# Fitting a helical minibinder to a MarR-type protein

A histidine, able both to stack against rings and to form hydrogen bonds, stands beside a methionine-rich patch on the target, an HTH marR-type domain-containing protein. An 87-residue minibinder was modelled against this surface. Every structure here was computed, and every verdict on binding is a prediction drawn from a modelled interface, not a measurement.

Target sequence: MTERSTPQSLHDLAVREVLEEVRAFTDAIDRMHSDMKGDMEMNATDLAALRMLIMRESRGEVVSPHDLARHLRITTASTTKMLDRLSRAGHLDRRPHPHDGRSRVVVLTDLSRQAFFRNFGHSLAKMRAVADRYSDGELRVIGRFLEELGRAVSSDEPAASSTRRKD

Starting binder: MVFSSSSSSRRRRRLFELMMDRMEYYERVAMRVIRRIDRLIDELGDDLSEEEKRRLKKEYRSIVIYKLIKLLWGAMLDYFIELEGED

Predicted starting complex, target first:
């Protein structure tokens, strides 16, 4: 009977496989963030404007084109071009101010609100579907493992510092 | 058995507003950092052409925006987790 067939050898293989999947998961998450960053970078000003509008709308606040220009630190001309582009794309409207009909406010369309959160909601649905294939007990073990692993790699425990003697 | 959906709706609204406040905070910090780095490149880059300054600013903005994306994702995920905990 070879050492490769022992229970310890099989355990070592299982540990290696789990750690390889941790690396693969980390890479997948980094790729997801990189793709989201790429989308923002290509339309960073547009995305910042839409996020500002979402935040202000959630607070019941109105936003003028001047507010956008100031927040984004762009010129009035650049603001007008951005608003025209986003309006033509169906992301926003310009409307008379509710209490001052001479001034304009910028409001999001339902399409824009949906698009902003759609990719996040889609990703969550996929992750939920994966988790739903596991039992409660399996999820409890998986959750504990991930929590302990995360704690271990984030620790300042001297185990890594105690190797300073190797210098 | 009719749940108090108005109570759940108020909790969901509070959680959403907390998420948006965190996201706004992270964005403000990121934008302040970007402006500081831009200023430093302009002030300390005497040997750099205007094209080189623009390139460096773009590179540093890319790093800061990447960090911002991770924080925004975390805020959104926290919101989802809290909603599941209510149910």
């Amino acid at each position: 009977m070879t050492e490769r067939s022992t229970p310890q050898s099989l355990h070592d293989l299982a540990v290696r496989e789990v750690l390889e999947e941790v690396r693969a998961f980390t890479d997948a998450i980094d790729r997801m963030h990189s793709d989201m960053k790429g989308d923002m970078e290509m339309n960073a000003t547009d995305l910042a404007a839409l996020r500002m509008l979402i935040m202000r709308e959630s607070r019941g606040e109105v936003v003028s084109p001047h507010d956008l220009a100031r927040h984004l630190r762009i010129t009035t001309a650049s603001t007008t071009k951005m608003l025209d582009r986003l309006s033509r794309a169906g992301h926003l409207d310009r409307r008379p101010h509710p209490h001052d009909g001479r001034s304009r406010v910028v409001v999001l369309t339902d399409l824009s609100r949906q698009a902003f959160f759609r990719n996040f909601g889609h990703s969550l649905a996929k992750m939920r579907a994966v988790a739903d294939r596991y039992s409660d007990g399996e999820l409890r073990v998986i959750g504990r493992f991930l929590e302990e692993l995360g704690r271990a790699v984030s620790s300042d425990e001297p185990a890594a510092s105690s190797t300073r003697r190797k210098d | 058995m009719v749940f108090s959906s108005s109570s759940s709706s108020r909790r969901r609204r509070r959680l959403f507003e907390l998420m948006m406040d965190r996201m706004e905070y992270y964005e403000r910090v990121a934008m302040r950092v970007i402006r500081r780095i831009d200023r430093l490149i302009d002030e300390l880059g005497d040997d750099l052409s205007e094209e080189e300054k623009r390139r460096l600013k773009k590179e540093y903005r890319s790093i800061v925006i990447y960090k911002l994306i991770k924080l925004l994702w975390g805020a959104m995920l926290d919101y989802f987790i809290e909603l599941e905990g209510e149910d």

The binder's first helix placed Met20 against target Ile54 and Met55, and Glu27 against target Arg51. Its second helix set Trp73 among the target's His33, Met32, Met36, Phe120 and Met127. Each variant was made from, and compared with, the best design up to that point, called the parent sequence.

## 1. Positions 35, 69, 77 and 84

With Arg35→Tyr, Ile69→Leu, Leu77→Val and Glu84→Asp, the binder ranked about the same. Leu69 still touched target Lys37 but lost His33 and Met36, and Tyr35 gave up target Arg73. The shorter Val77 and Asp84 kept their partners. A new salt bridge between binder Lys70 and target Asp30 may have offset the losses. The parent sequence stayed in place.

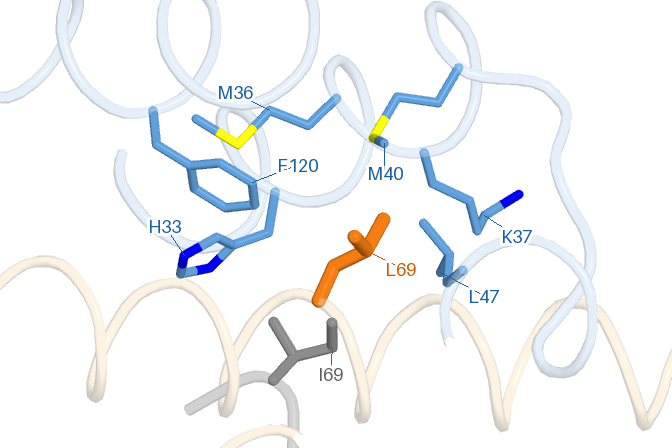
Ile69→Leu near target His33, Met36 and Lys37, with the old side chain gray, the new one orange and target residues blue. The close-ups each come from a single predicted structure, whose polar contacts are dashed; the text goes by what most predictions agree on, which may be fewer bonds.

## 2. Positions 16, 27 and 65

Phe16→Tyr, Glu27→Ala and Ile65→Met lowered predicted affinity and were discarded. The variant could not be placed reliably, so its contacts were unknown. In the parent sequence, Glu27 lay against target Arg51 and Ile65 against target Lys37. Removing an acid beside an arginine was one plausible cost.

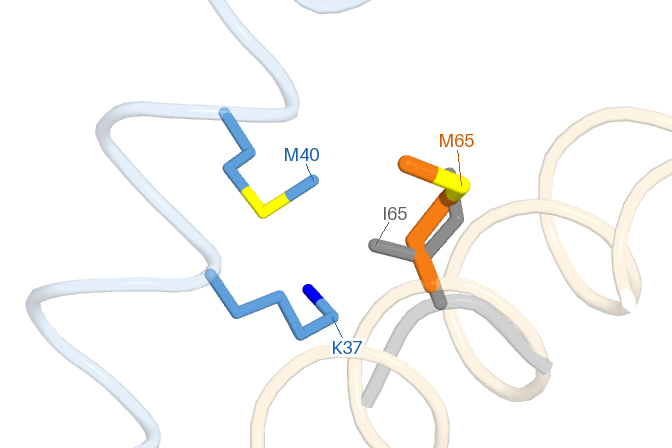
Ile65→Met, overlaid on the parent's pose, near target Lys37 and Met40.

## 3. Positions 16, 70, 76 and 84

The predicted effect of Phe16→Met, Lys70→Met, Met76→Asn and Glu84→Asn was strongly negative, and none was kept. No dependable complex emerged. Binder Met76 had rested on target Phe120, and Glu84 had paired with target Arg128. Asparagine, being short, polar and uncharged, probably served poorly in either role.

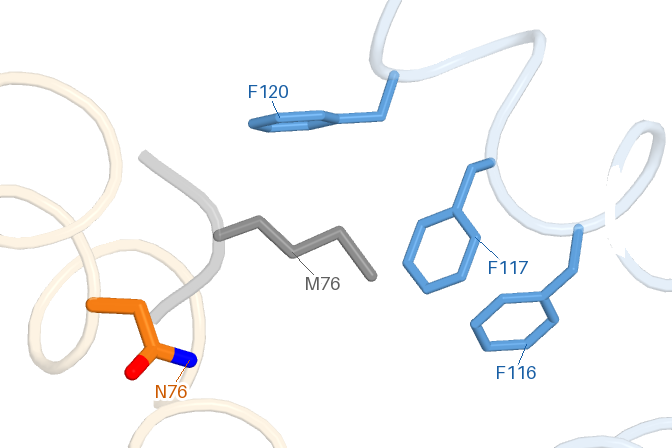
Met76→Asn, overlaid on the parent's pose, near target Phe116, Phe117 and Phe120.

## 4. Positions 24, 58 and 70

The variant carrying Glu24→Pro, Lys58→Ala and Lys70→Tyr ranked far worse and was dropped. Its position on the target was uncertain. Of the replaced residues, only Lys70 had made steady contact, with target His33. Proline lacks the backbone hydrogen that a helix needs, so it may have distorted the binder's first helix.

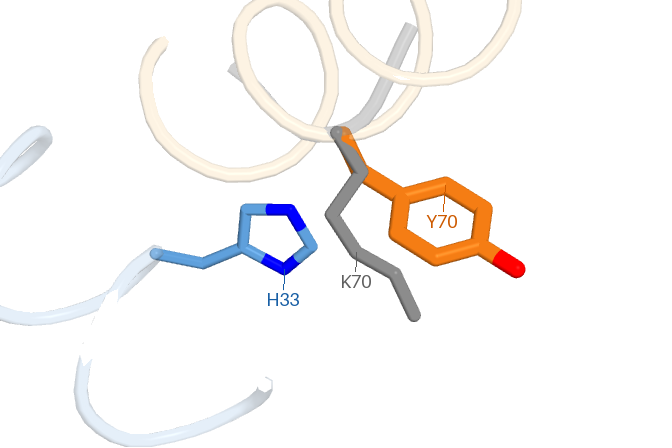
Lys70→Tyr, overlaid on the parent's pose, beside target His33.

## 5. Positions 27, 66 and 70

Predicted affinity was lower with Glu27→Asp, Tyr66→Phe and Lys70→Trp, so the parent sequence stood. Binder Tyr66 and Lys70 had both touched target His33, where a bulky tryptophan might have caused crowding. Without a trustworthy model of the complex, that remained conjecture.

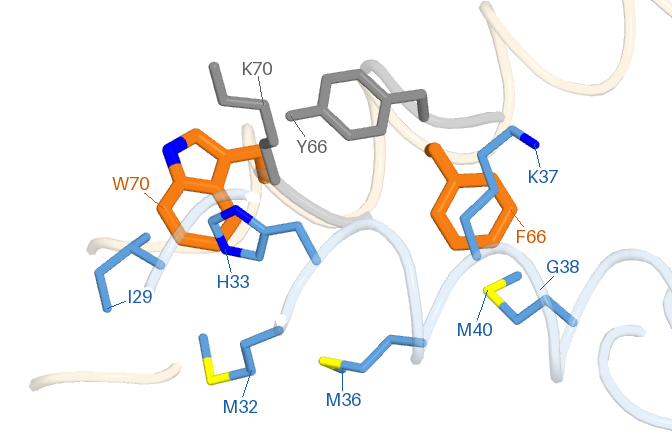
Tyr66→Phe and Lys70→Trp, overlaid on the parent's pose, near target His33, Met36 and Lys37.

## 6. Position 61

Arg61→Asp alone had a strongly positive predicted effect and entered the parent sequence. Neither side chain touched the target steadily, although binder Leu68 gained contact with target Ala44. The contacts therefore explained little. Electrostatics offered a possible reason: the target presents Lys37 in this region, and its Ala44 begins a helix, whose exposed backbone amides tend to favor a nearby negative charge.

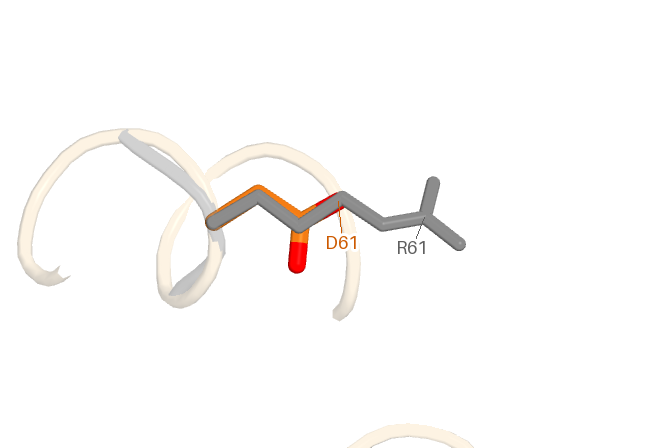
Arg61→Asp with the binders superimposed and no target residue close enough to be drawn.

## 7. Positions 27, 31 and 76

Together, Glu27→Asp, Met31→Leu and Met76→Tyr ranked worse and were not carried forward. Asp27 preserved the parent's salt bridge to target Arg51, and Leu31 exchanged target Leu72 for Ala44. Tyr76 left target Phe116 while reaching Gly121 and Leu124. Elsewhere, binder Glu17, Glu24 and Leu68 lost their packing against target Met55, Arg51 and Ala44, respectively, which may have outweighed the gains.

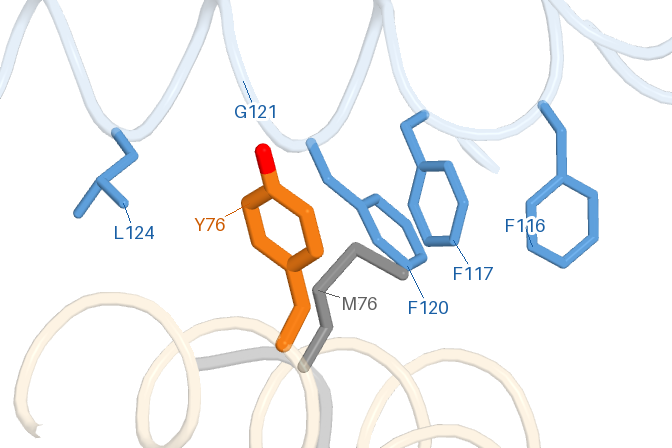
Met76→Tyr among target Phe116, Phe117, Phe120, Gly121 and Leu124.

## 8. Positions 31, 54, 62 and 76

Met31→Leu, Arg54→Glu, Ser62→Asp and Met76→Tyr gave higher predicted affinity, and all were adopted. Binder Ser62 had hydrogen-bonded to target Lys37, whereas Asp62 lay against it and formed a salt bridge. Binder position 54 had no steady partner before or after.

Leu31 and Tyr76 made the same contacts as in the previous variant. The different outcome thus probably arose from the added negative charge, from retaining binder Glu27, or from both.

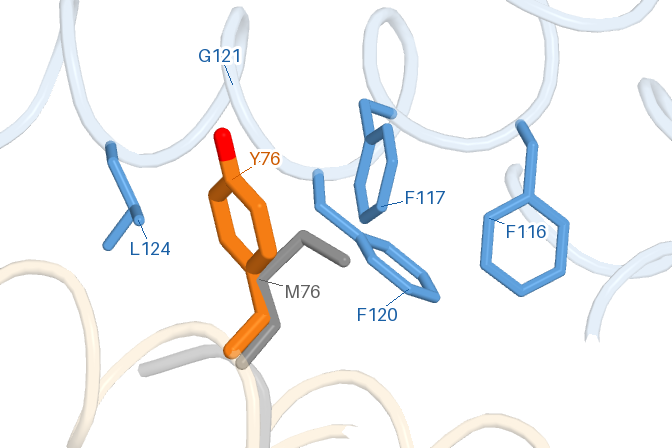
Met76→Tyr beside target Phe117, Phe120, Gly121 and Leu124.

## 9. Positions 30, 72 and 80

With Ala30→Gly, Leu72→Gly and Phe80→Tyr, the variant ranked better and became the parent sequence. Tyr80 stayed against target Leu124 and added a hydrogen bond to Arg128. Gly72 only grazed target Phe120, where leucine had packed, and binder position 30 remained without steady contact.

Binder Asp61 now touched target Asn43 and hydrogen-bonded to the Ala44 backbone. Glycine usually destabilizes helices, but removing bulk may have let the binder settle differently. No single substitution could be credited.

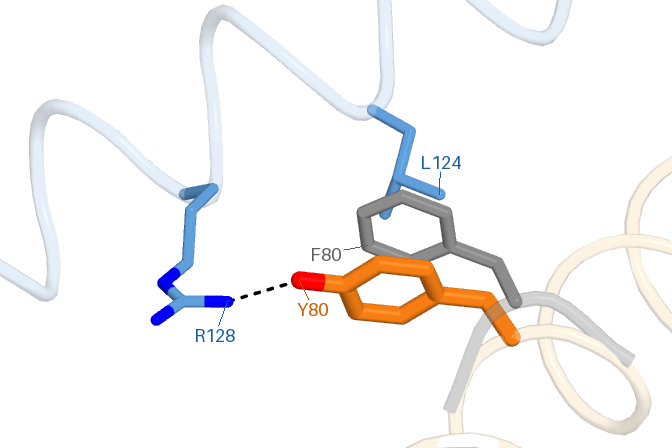
Phe80→Tyr beside target Leu124 and Arg128.

## 10. Position 73

Trp73→Phe left predicted affinity essentially unchanged. The smaller ring occupied the same target pocket around Met32, His33, Phe120 and Met127, losing Leu124 and gaining Met36. Either aromatic side chain apparently covered this largely nonpolar surface adequately. The parent sequence kept tryptophan.

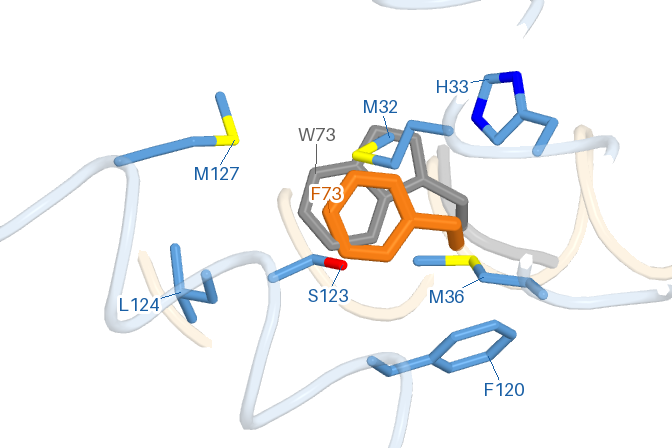
Trp73→Phe among target Met32, His33, Met36, Phe120 and Met127.

## 11. Positions 27, 65 and 66

For Glu27→Asp, Ile65→Val and Tyr66→Leu, the predicted effect was positive, and the set was carried forward. Asp27 retained the salt bridge to target Arg51, Val65 kept isoleucine's partners, and Leu66 stayed on target His33 while trading Ser34 for Lys37.

Binder Met20 and Met23 gained contact with target Phe116, as binder Met19 and Met23 left target Phe117. The smaller side chains may have allowed a better fit. Asp27 had also appeared in two variants that ranked worse, so its own contribution was unresolved.

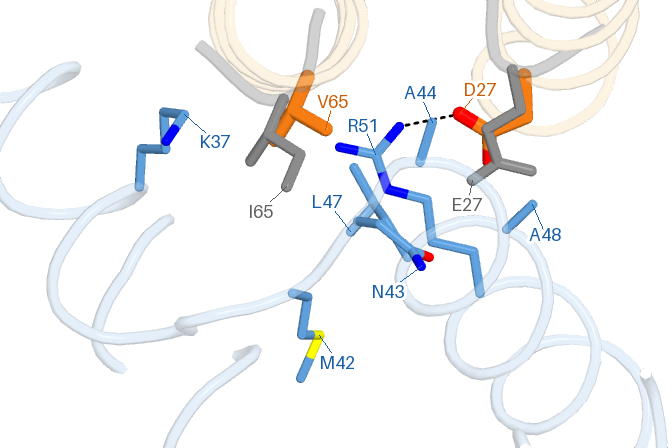
Ile65→Val and Glu27→Asp near target Lys37, Asn43, Ala44, Ala48 and Arg51.

## 12. Positions 20, 65, 69 and 76

The combination of Met20→Tyr, Val65→Thr, Ile69→Gln and Tyr76→Met ranked worse and was set aside. Tyr20 kept methionine's partners, and Thr65 added a hydrogen bond to the target's Ala44 backbone. However, Gln69 lost target Lys37 and Met40, while Met76 exchanged target Leu124 for Phe116. Placing a polar amide beside the target's methionines may have cost more than the hydrogen bond returned.

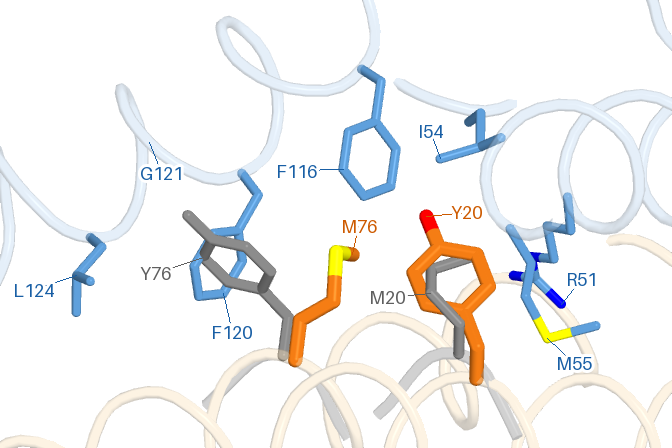
Met20→Tyr and Tyr76→Met with target Ile54, Met55, Phe116, Phe120 and Leu124.

## 13. Positions 61, 68 and 84

Asp61→Glu, Leu68→Phe and Glu84→Asp had a negative predicted effect and were not retained. Both acids preserved their interactions. Binder Leu68 had touched target Leu47 and made a backbone hydrogen bond to target Arg51, but Phe68 found no steady partner. A poorly fitting ring was the likeliest explanation, although that substitution was never tested alone.

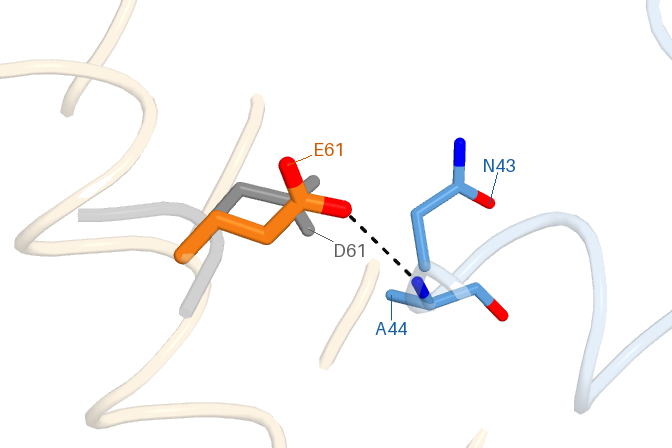
Asp61→Glu beside target Asn43 and Ala44.

## 14. Position 34

The predicted effect of Ile34→Val was roughly neutral, leaving the parent sequence as it was. Both side chains merely brushed target Ala44, so removing one carbon probably sacrificed little packing.

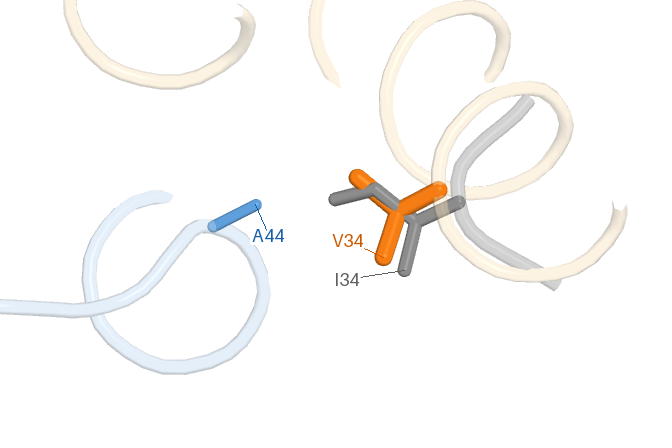
Ile34→Val near target Ala44.

## 15. Positions 27, 31, 68 and 80

After Asp27→Ala, Leu31→Lys, Leu68→Lys and Tyr80→Met, predicted affinity was far lower, and the variant was discarded. No reliable binding arrangement was found. Alanine could not preserve the salt bridge to target Arg51, and the lysines replaced leucines that had covered target Ala44, Thr45 and Leu47. Lost packing and repulsion from the arginine were both plausible costs.

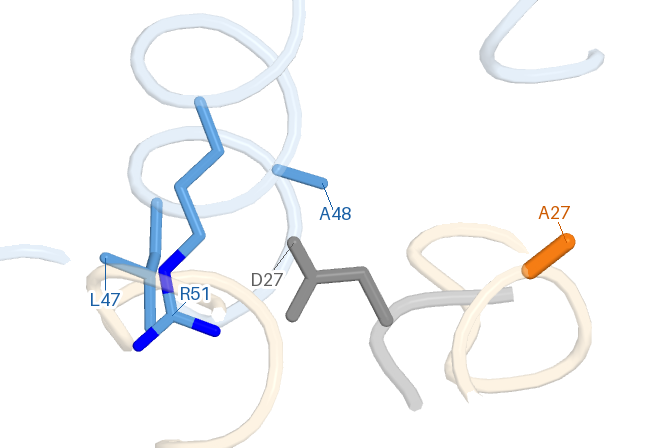
Asp27→Ala, overlaid on the parent's pose, near target Leu47, Ala48 and Arg51.

## The resulting design and the target's preferences

Variant 11 was the best overall. It ranked far better than the start and had a confidently predicted interface, combining its own substitutions with those of variants 6, 8 and 9.

Final binder: MVFSSSSSSRRRRRLFELMMDRMEYYDRVGLRVIRRIDRLIDELGDDLSEEEKERLKKEYDDIVVLKLIKLGWGAYLDYYIELEGED

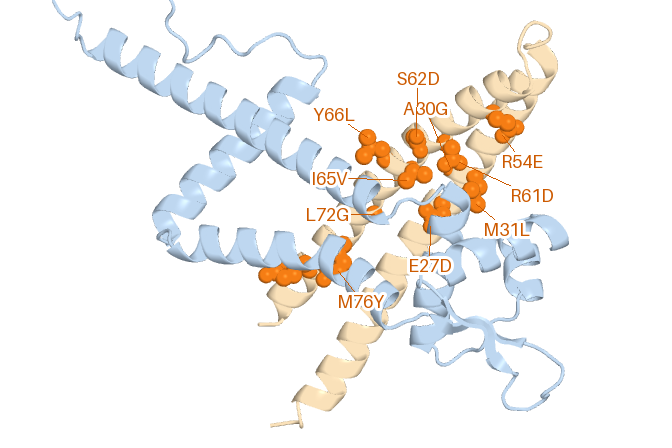
The final complex, with the target pale blue, the binder pale orange and side chains that differ from the start as orange spheres.

The predictions favored a nonpolar core bordered by acids. On the binder's second helix, tryptophan or phenylalanine at 73 filled the pocket beside target His33. Aliphatic residues at 65, 66, 68 and 69 covered the adjoining surface, and tyrosines at 76 and 80 met target Leu124. On the first helix, Phe16, Met20 and Met23 covered the patch around target Ile54 and Phe116.

The clearest predicted preference was for aspartate over arginine at binder position 61, which ended up beside the target's Ala44 backbone. Other binder acids paired with basic target residues: Asp27 with Arg51, Asp62 with Lys37, Glu84 with Arg128, and Glu17 and Asp21 with Arg59.

The predictions disfavored variants that removed the binder's acid at 27, put proline in its first helix, placed large rings at 68 or 70, or introduced amides or lysines at packing positions 31, 68, 69 and 76. Because those substitutions always came with others, each warning is tentative.